Substitutions in a minibinder against a DUF2147 domain protein

The starting design is a helical minibinder of 83 residues, modelled with its first and third helices lying against strands and nearby loops of a DUF2147 domain-containing protein from Rhodobacterales.

Starting design: MSKEEEAKLLKKALLKFIDEALDNGKPLNVEAAKAMVRGLAKLKNEKYLKEAREAVMFFAETEENPETRDKLKEIYDFLKEVQ

Target, possibly one domain of the full protein: MKKLILSTAFGLGLTGMAAADPVAGIWKTAEGEEGGYLHVGIAPCGSAICGTINTAFDANGNMSPEYENLGKQIIWDMTADGGGSYSGGKIWAPDADKTYNSKMSLSGNTLTVKGCVAGGLICRGQDWKRVK

Backbone model:
Amino acid sequence: MKKLILSTAFGLGLTGMAAADPVAGIWKTAEGEEGGYLHVGIAPCGSAICGTINTAFDANGNMSPEYENLGKQIIWDMTADGGGSYSGGKIWAPDADKTYNSKMSLSGNTLTVKGCVAGGLICRGQDWKRVK
Amino acid sequence: MSKEEEAKLLKKALLKFIDEALDNGKPLNVEAAKAMVRGLAKLKNEKYLKEAREAVMFFAETEENPETRDKLKEIYDFLKEVQ
Repeated sequence: MKKLILSTAFGLGLTGMAAADPVAGIWKTAEGEEGGYLHVGIAPCGSAICGTINTAFDANGNMSPEYENLGKQIIWDMTADGGGSYSGGKIWAPDADKTYNSKMSLSGNTLTVKGCVAGGLICRGQDWKRVK
Repeated sequence: MSKEEEAKLLKKALLKFIDEALDNGKPLNVEAAKAMVRGLAKLKNEKYLKEAREAVMFFAETEENPETRDKLKEIYDFLKEVQ
């Protein structure tokens, strides 16, 4: 009875429960001027893609478990456009405490993450490397 | 053209002027940028002055060359003064 309900509930393959987007995973950010970096977990969030700060590291590669922004969302509202292109999102820059419009481009194990201002007229990007 | 449209175009021209200098590795002409800022400020459009200021700080925050970063901060400070 419970098994039958679970089996028929839901035809998970029929309801559009998609496999995770190719961008899903753990990504190492570019190093800051002092050499520290983050691991950001990227995953679907509703109909969008979001990124969360999972772990922080100092310049020696040691974990910084007291990093104040652990668990905070750094990327949100990102739309997968297909073909490794992502647009329409936001990215929060913790050091500046500023949020920018964001787009990303996936190529193999490299994710180019851009912040943009002036309505997309001006963008600057960093390469993040896949960890997982 | 309306004053709002004119202010939007001047903001765009200022930001493209800076962006092209940075992209091409050309010396950033601070005095030319300041002249464009003065032109924008005369139109008294706080929205586009704020957008210009924020974009110039974005350029400064992402610029790796210290001398160029200082020039960008000089333009940013000037944008603050005209508001």

On binder helix 1, K12, L15 and K16 gather around target L121, while D19 rests on target I122 and forms a salt bridge with target R124. On helix 3, F58 lies across the target's strands, F59 and T62 meet target R124, and E61 reaches target K98 and Y100. From helix 4, R69 pairs with target E33. All structures and changes in binding described here are computed, not measured. Each trial alters the template, meaning the best design up to that point.

Trial 1 makes L15→I in helix 1, where the leucine rests against target L121. The result is a large predicted loss, and the template keeps L15. The variant has no reliable bound position. Isoleucine is just as hydrophobic but branches closer to the backbone, so side-chain shape probably matters here.

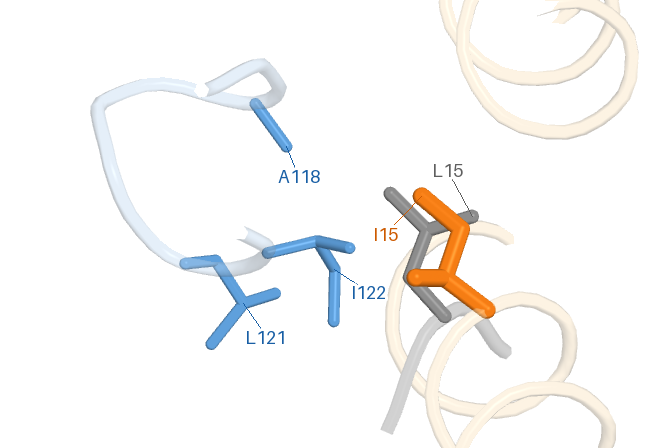
Binder L15→I beside target A118, L121 and I122, with the old side chain in gray, the new one in orange and target residues in blue. Here and below, any dashes link polar atoms that lie close in one sampled model; a bond that most other predictions lack is treated as absent in the text.

Trial 2 makes K12→T, one helical turn away, at a lysine that also touches target L121. Predicted binding is improved, and T12 enters the template. The threonine meets the same target leucine, so the contacts alone do not explain the gain. A short, uncharged side chain may suit this nonpolar neighbor better than a long, flexible, charged one.

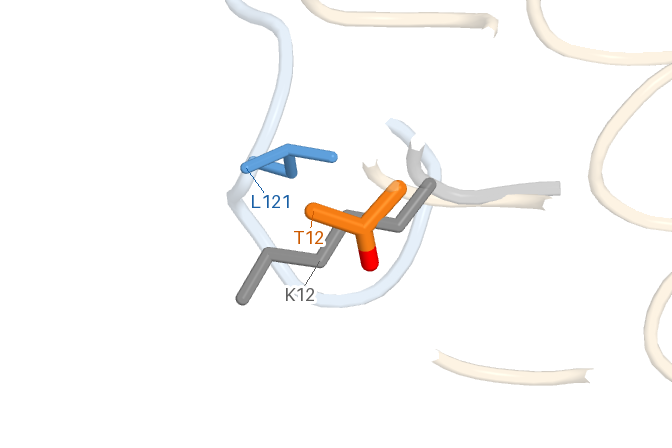
Binder K12→T next to target L121.

Trial 3 combines M57→E and F59→L in helix 3. The methionine only grazes target K98, and the phenylalanine lies against target I122 and R124. The pair is predicted to be helpful, and both are carried forward. E57 forms a salt bridge with target K98, while L59 keeps the phenylalanine's partners with less bulk. The new charge pair, an easier fit or both could be responsible.

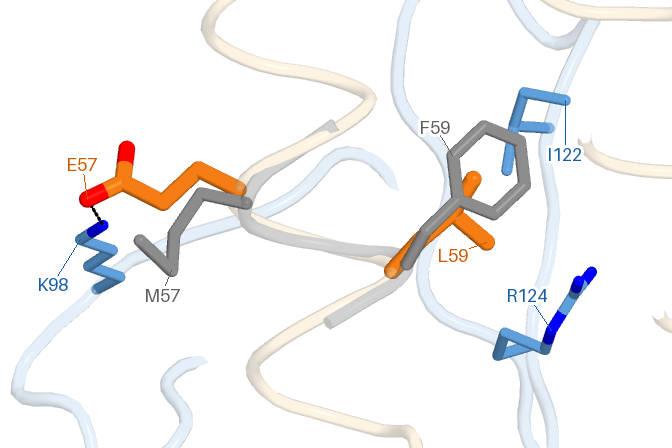
Binder M57→E and F59→L with target K98, I122 and R124.

Trial 4 makes K3→E near the start of helix 1, where the lysine has no lasting contact with the target. Predicted binding is essentially unchanged, and the template stays as it is. The glutamate finds no partner either, which probably explains why reversing the charge matters so little.

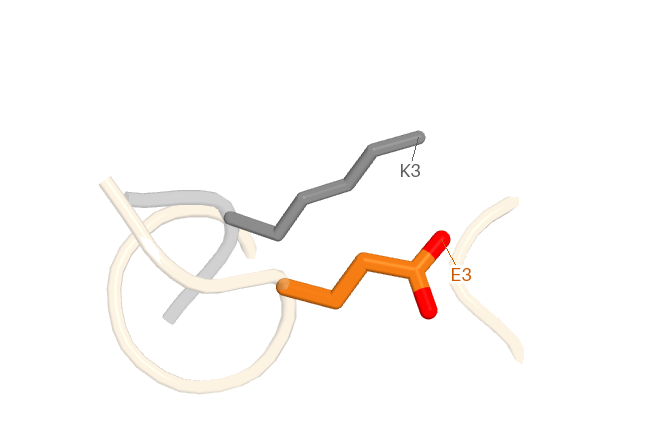
Binder K3→E, with no target residue near enough to draw.

Trial 5 makes K42→R in helix 2, at a lysine that does not engage the target. The substitution is predicted to be harmless but offers no advantage and is not kept. Arginine preserves the positive charge and likewise stays out of the interface.

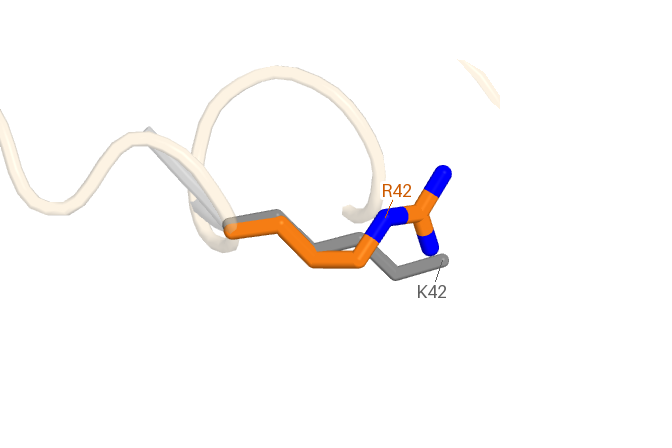
Binder K42→R, with no target residue in close range.

Trial 6 makes D19→Q in helix 1, replacing the aspartate that touches target I122 and pairs with target R124. This is expected to reduce affinity greatly, so D19 stays. Glutamine still touches target I122 but loses the salt bridge. Elsewhere, binder F58 gains contact with target C123, and target R124 takes a hydrogen bond from binder T62 and a salt bridge from binder E63. These apparently do not compensate, suggesting that it matters where the arginine's acidic partner sits.

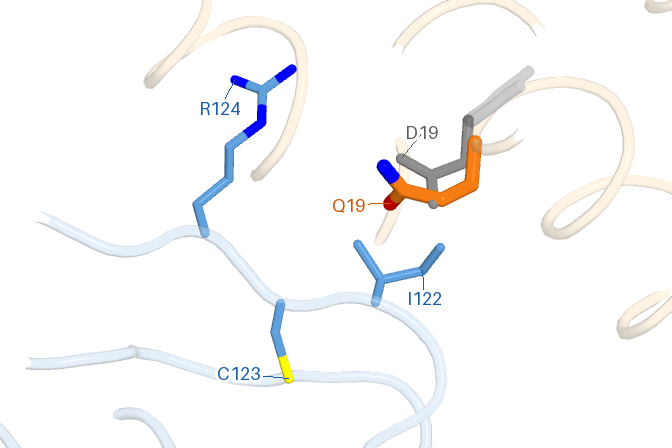
Binder D19→Q with target I122, C123 and R124.

Trial 7 combines D19→M and F58→S. The aspartate contacts target I122 and R124, and the phenylalanine covers target Y100, G115, V117, I122 and R124. The pair is strongly disfavored by the calculation and is dropped. No dependable complex emerges. Removing a salt bridge and a broad aromatic contact together is a plausible cause, though their shares cannot be separated.

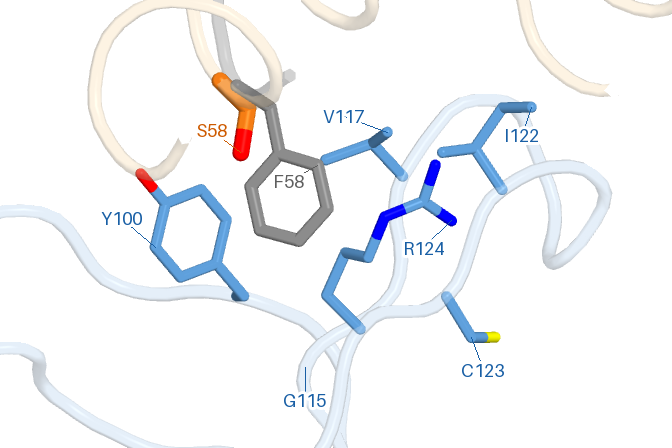
Binder F58→S, with the variant laid onto the template's pose, among target Y100, G115, V117, I122, C123 and R124.

Trial 8 makes A55→R in helix 3, where the alanine lightly brushes target V117 and A118. It is predicted to be very harmful, and A55 remains. The variant cannot be placed on the target with confidence. The alanine's slight contact may mark a narrow gap between helix and target, with too little room for a long side chain.

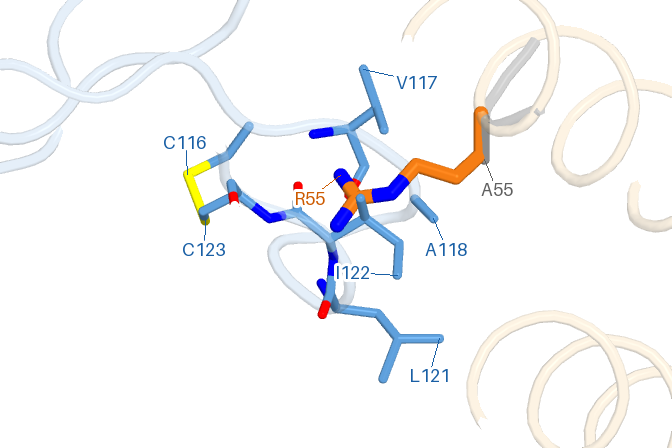
Binder A55→R, overlaid on the template's pose, near target V117, A118, L121 and I122.

Trial 9 makes E61→L in helix 3. The glutamate has a salt bridge to target K98 and a hydrogen bond to target Y100. The substitution is expected to enhance affinity, and L61 joins the template. Leucine gives up both polar interactions and only skims target A96 and Y100, so the contacts offer no clear explanation. With binder E57 already paired to target K98, a second glutamate may have been unnecessary and costly to shield from water.

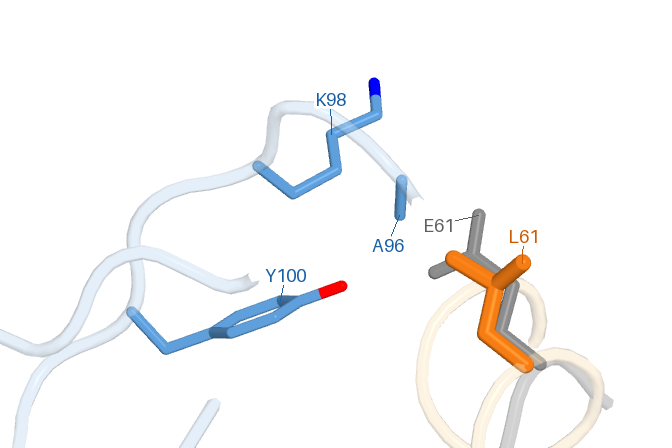
Binder E61→L beside target A96, K98 and Y100.

Trial 10 makes F58→L, at the ring that spans target Y100, G115, V117, I122, C123 and R124. Predicted binding is sharply reduced, and the template retains F58. Leucine reaches target Y100, V117 and R124 but no longer G115, I122 or C123. Binder T12 and A55 pick up contacts with target L121 and I122, respectively. Because glycine has no side chain, target G115 probably leaves a hollow that the ring fills and the smaller leucine cannot.

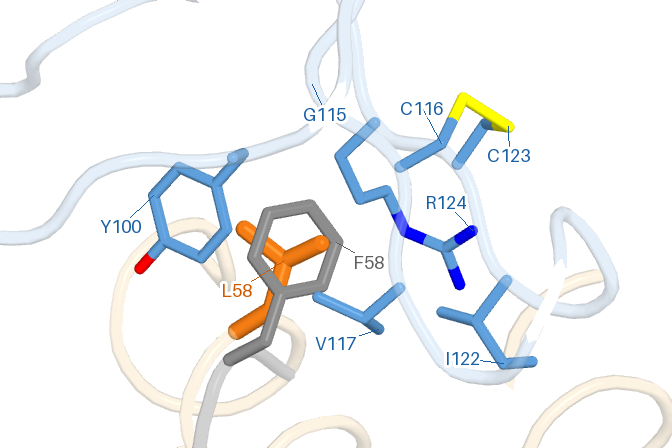
Binder F58→L among target Y100, G115, V117, I122, C123 and R124.

Trial 11 pairs D19→E with F58→A, altering both the acid that binds target R124 and the ring over the patch around target G115. The calculation strongly disfavors the pair, and neither is adopted. The binding arrangement becomes uncertain. Loss of the ring is a likely contributor, given trial 10, but whether the longer acid would be tolerated alone remains unknown.

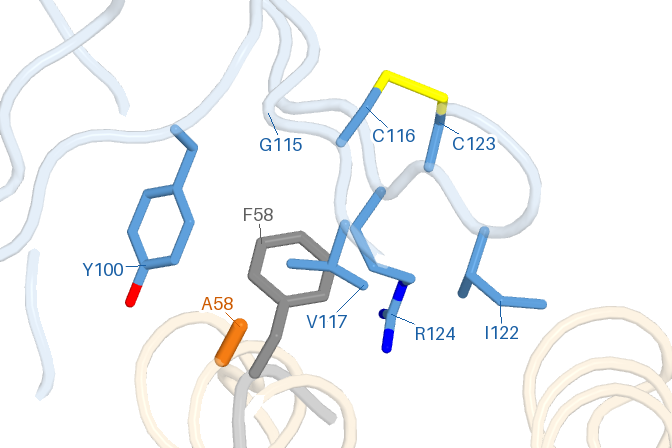
Binder F58→A with target Y100, G115, V117, I122, C123 and R124.

Trial 12 makes K16→L in helix 1, where the lysine lies alongside target L121. Predicted binding is about the same, and K16 is retained. Leucine makes the same contact. The hydrocarbon part of the lysine may already supply what this position needs.

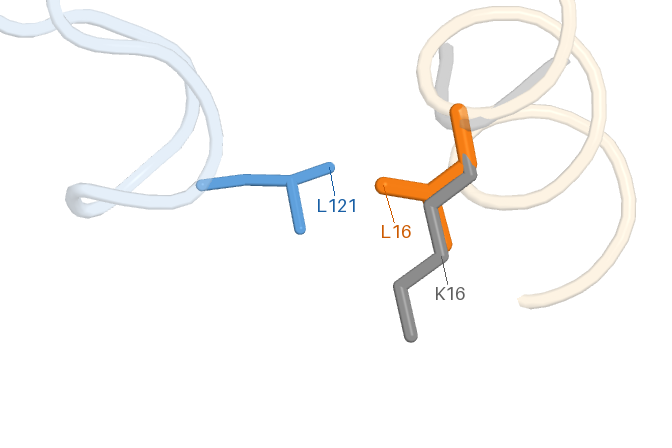
Binder K16→L next to target L121.

Trial 13 makes L15→K, at a leucine that touches both target L121 and I122 in the current template. The predicted loss is large, and the substitution is discarded. There is no trustworthy model of the bound variant. Lysine lacks leucine's branched shape and would bring a charge against two nonpolar side chains, either of which could spoil the fit.

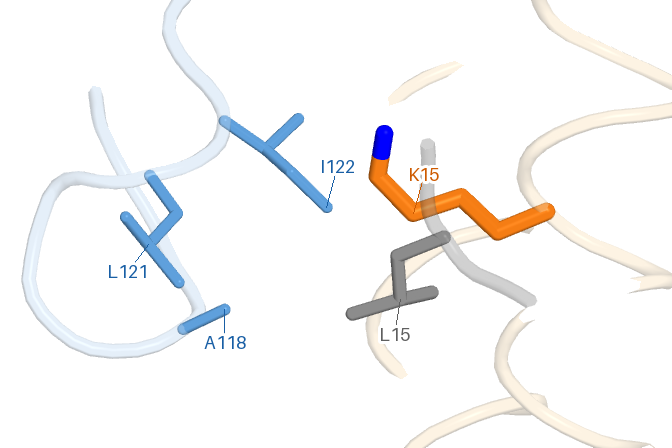
Binder L15→K near target A118, L121 and I122.

Trial 14 combines E51→D and L59→F in helix 3. The glutamate leans on target A118, and the leucine on target I122 and R124. Together they are predicted to be harmful, and the template is unchanged. The shorter aspartate has no stable target contact, while the restored phenylalanine keeps the leucine's partners. The result fits a preference for leucine at binder position 59, as does trial 3, but neither isolates it, and the lost contact with target A118 could equally be responsible.

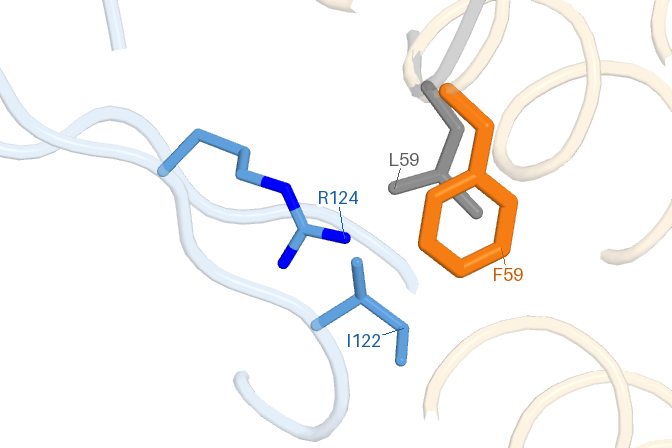
Binder L59→F with target I122 and R124.

Trial 15 makes T62→H in helix 3, where the threonine sits against target R124. It is expected to reduce affinity, so T62 stays. Histidine touches the same arginine, leaving the loss unexplained by the contacts. Its larger ring may simply fit less comfortably there.

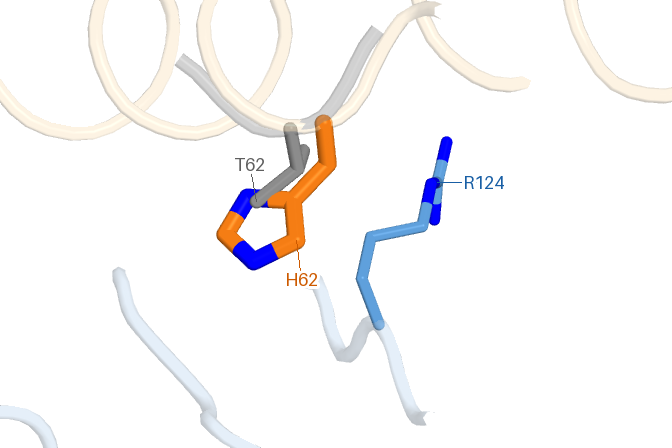
Binder T62→H beside target R124.

Trial 16 makes L15→F, exchanging the leucine on target L121 and I122 for an aromatic residue. This is predicted to be very harmful and is not carried forward. Phenylalanine contacts target A118 and I122 but not L121. Binder K16 also loses target L121, D19 stops resting on target I122, and E51 leaves target A118. The spread of these changes suggests that the ring pushes neighboring parts of the interface out of place.

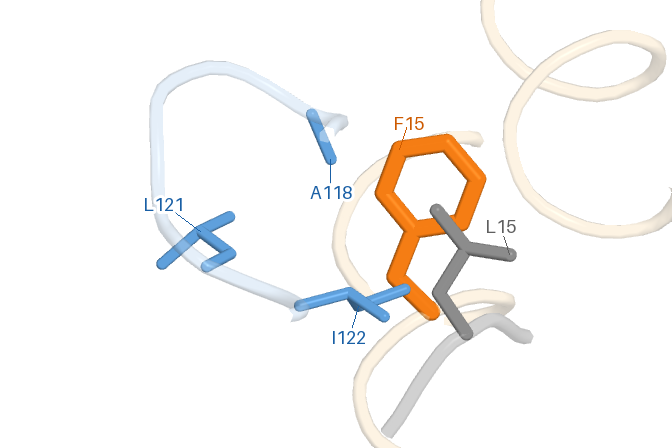
Binder L15→F among target A118, L121 and I122.

Trial 17 makes A55→F, at the alanine now just within reach of target V117, A118 and I122. Predicted binding is greatly reduced, and the alanine stays. The calculation settles on no convincing complex. A large hydrophobic residue fares as poorly as the charged arginine did, which points to size as the likely problem.

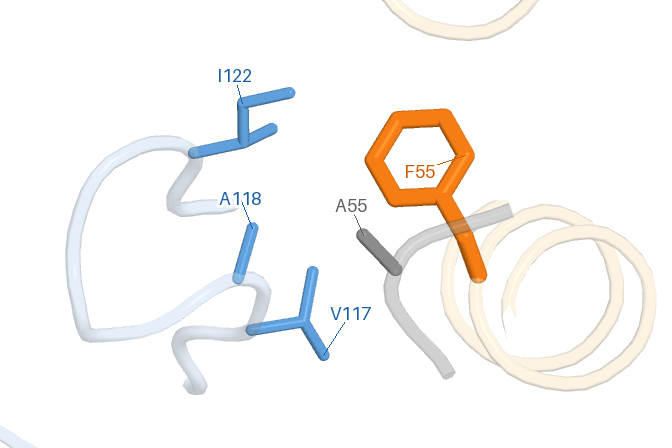
Binder A55→F facing target V117, A118 and I122.

Trial 18 makes L15→V, shortening the side chain that contacts target L121 and I122. The outcome is a large predicted loss, and L15 is kept. Valine reaches only target I122. Binder T12 gains contact with target L121, but K16 loses it, and E51 parts from target A118. Taken with isoleucine, lysine and phenylalanine, this suggests that the site depends on leucine's particular length and branching.

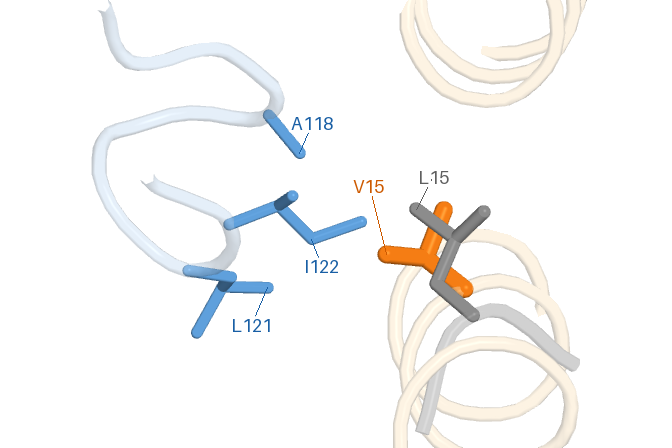
Binder L15→V with target A118, L121 and I122.

Trial 19 makes D23→R in helix 1, where the aspartate has only a glancing contact with target R124. The substitution is favored by the calculation, and R23 enters the template. The new arginine lies close to target R124, where like charges would ordinarily repel, so this contact does not explain the gain. Binder A55 now rests on target V117, and a small shift in how the binder sits may contribute.

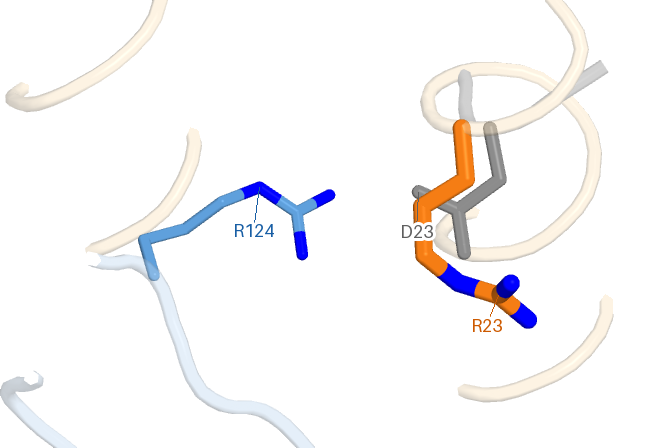
Binder D23→R next to target R124.

The best design overall is the one from trial 19, carrying K12→T, D23→R, M57→E, F59→L and E61→L. Its predicted binding is much improved over the start, and its interface is modelled with confidence.

Final design: MSKEEEAKLLKTALLKFIDEALRNGKPLNVEAAKAMVRGLAKLKNEKYLKEAREAVEFLALTEENPETRDKLKEIYDFLKEVQ

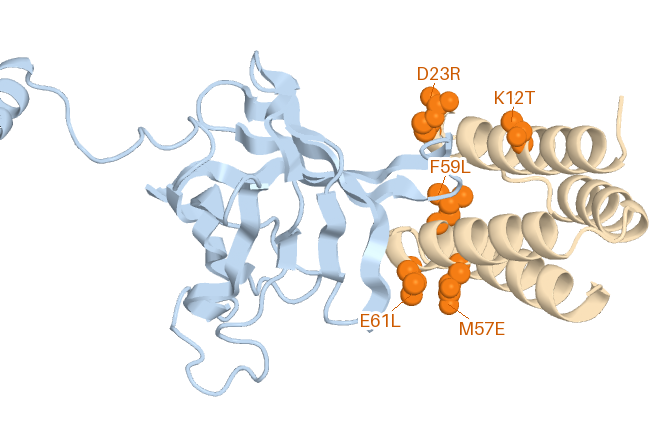
The whole final complex, with the target in pale blue, the binder in pale orange and side chains that differ from the start as orange spheres.

The predictions favor a binder that closely fits the target's nonpolar surface around G115, V117, L121 and I122 and places acids by the neighboring basic residues. The clearest preferences on the binder are phenylalanine at 58 to span the strands, leucine at 15 to meet target L121 and I122, aspartate at 19 to pair with target R124, and a small residue such as alanine at 55. Threonine at 12, leucine at 61 and arginine at 23 each bring a predicted gain for less certain reasons. Glutamate at 57, facing target K98, and leucine at 59 are favored together. Binder positions 3, 16 and 42 tolerate the substitutions tried.

The predictions argue against reshaping binder L15, shrinking F58, neutralizing D19, or adding bulk at A55 and, less severely, at T62. On this surface they favor side chains of matching size and shape over those that are merely hydrophobic.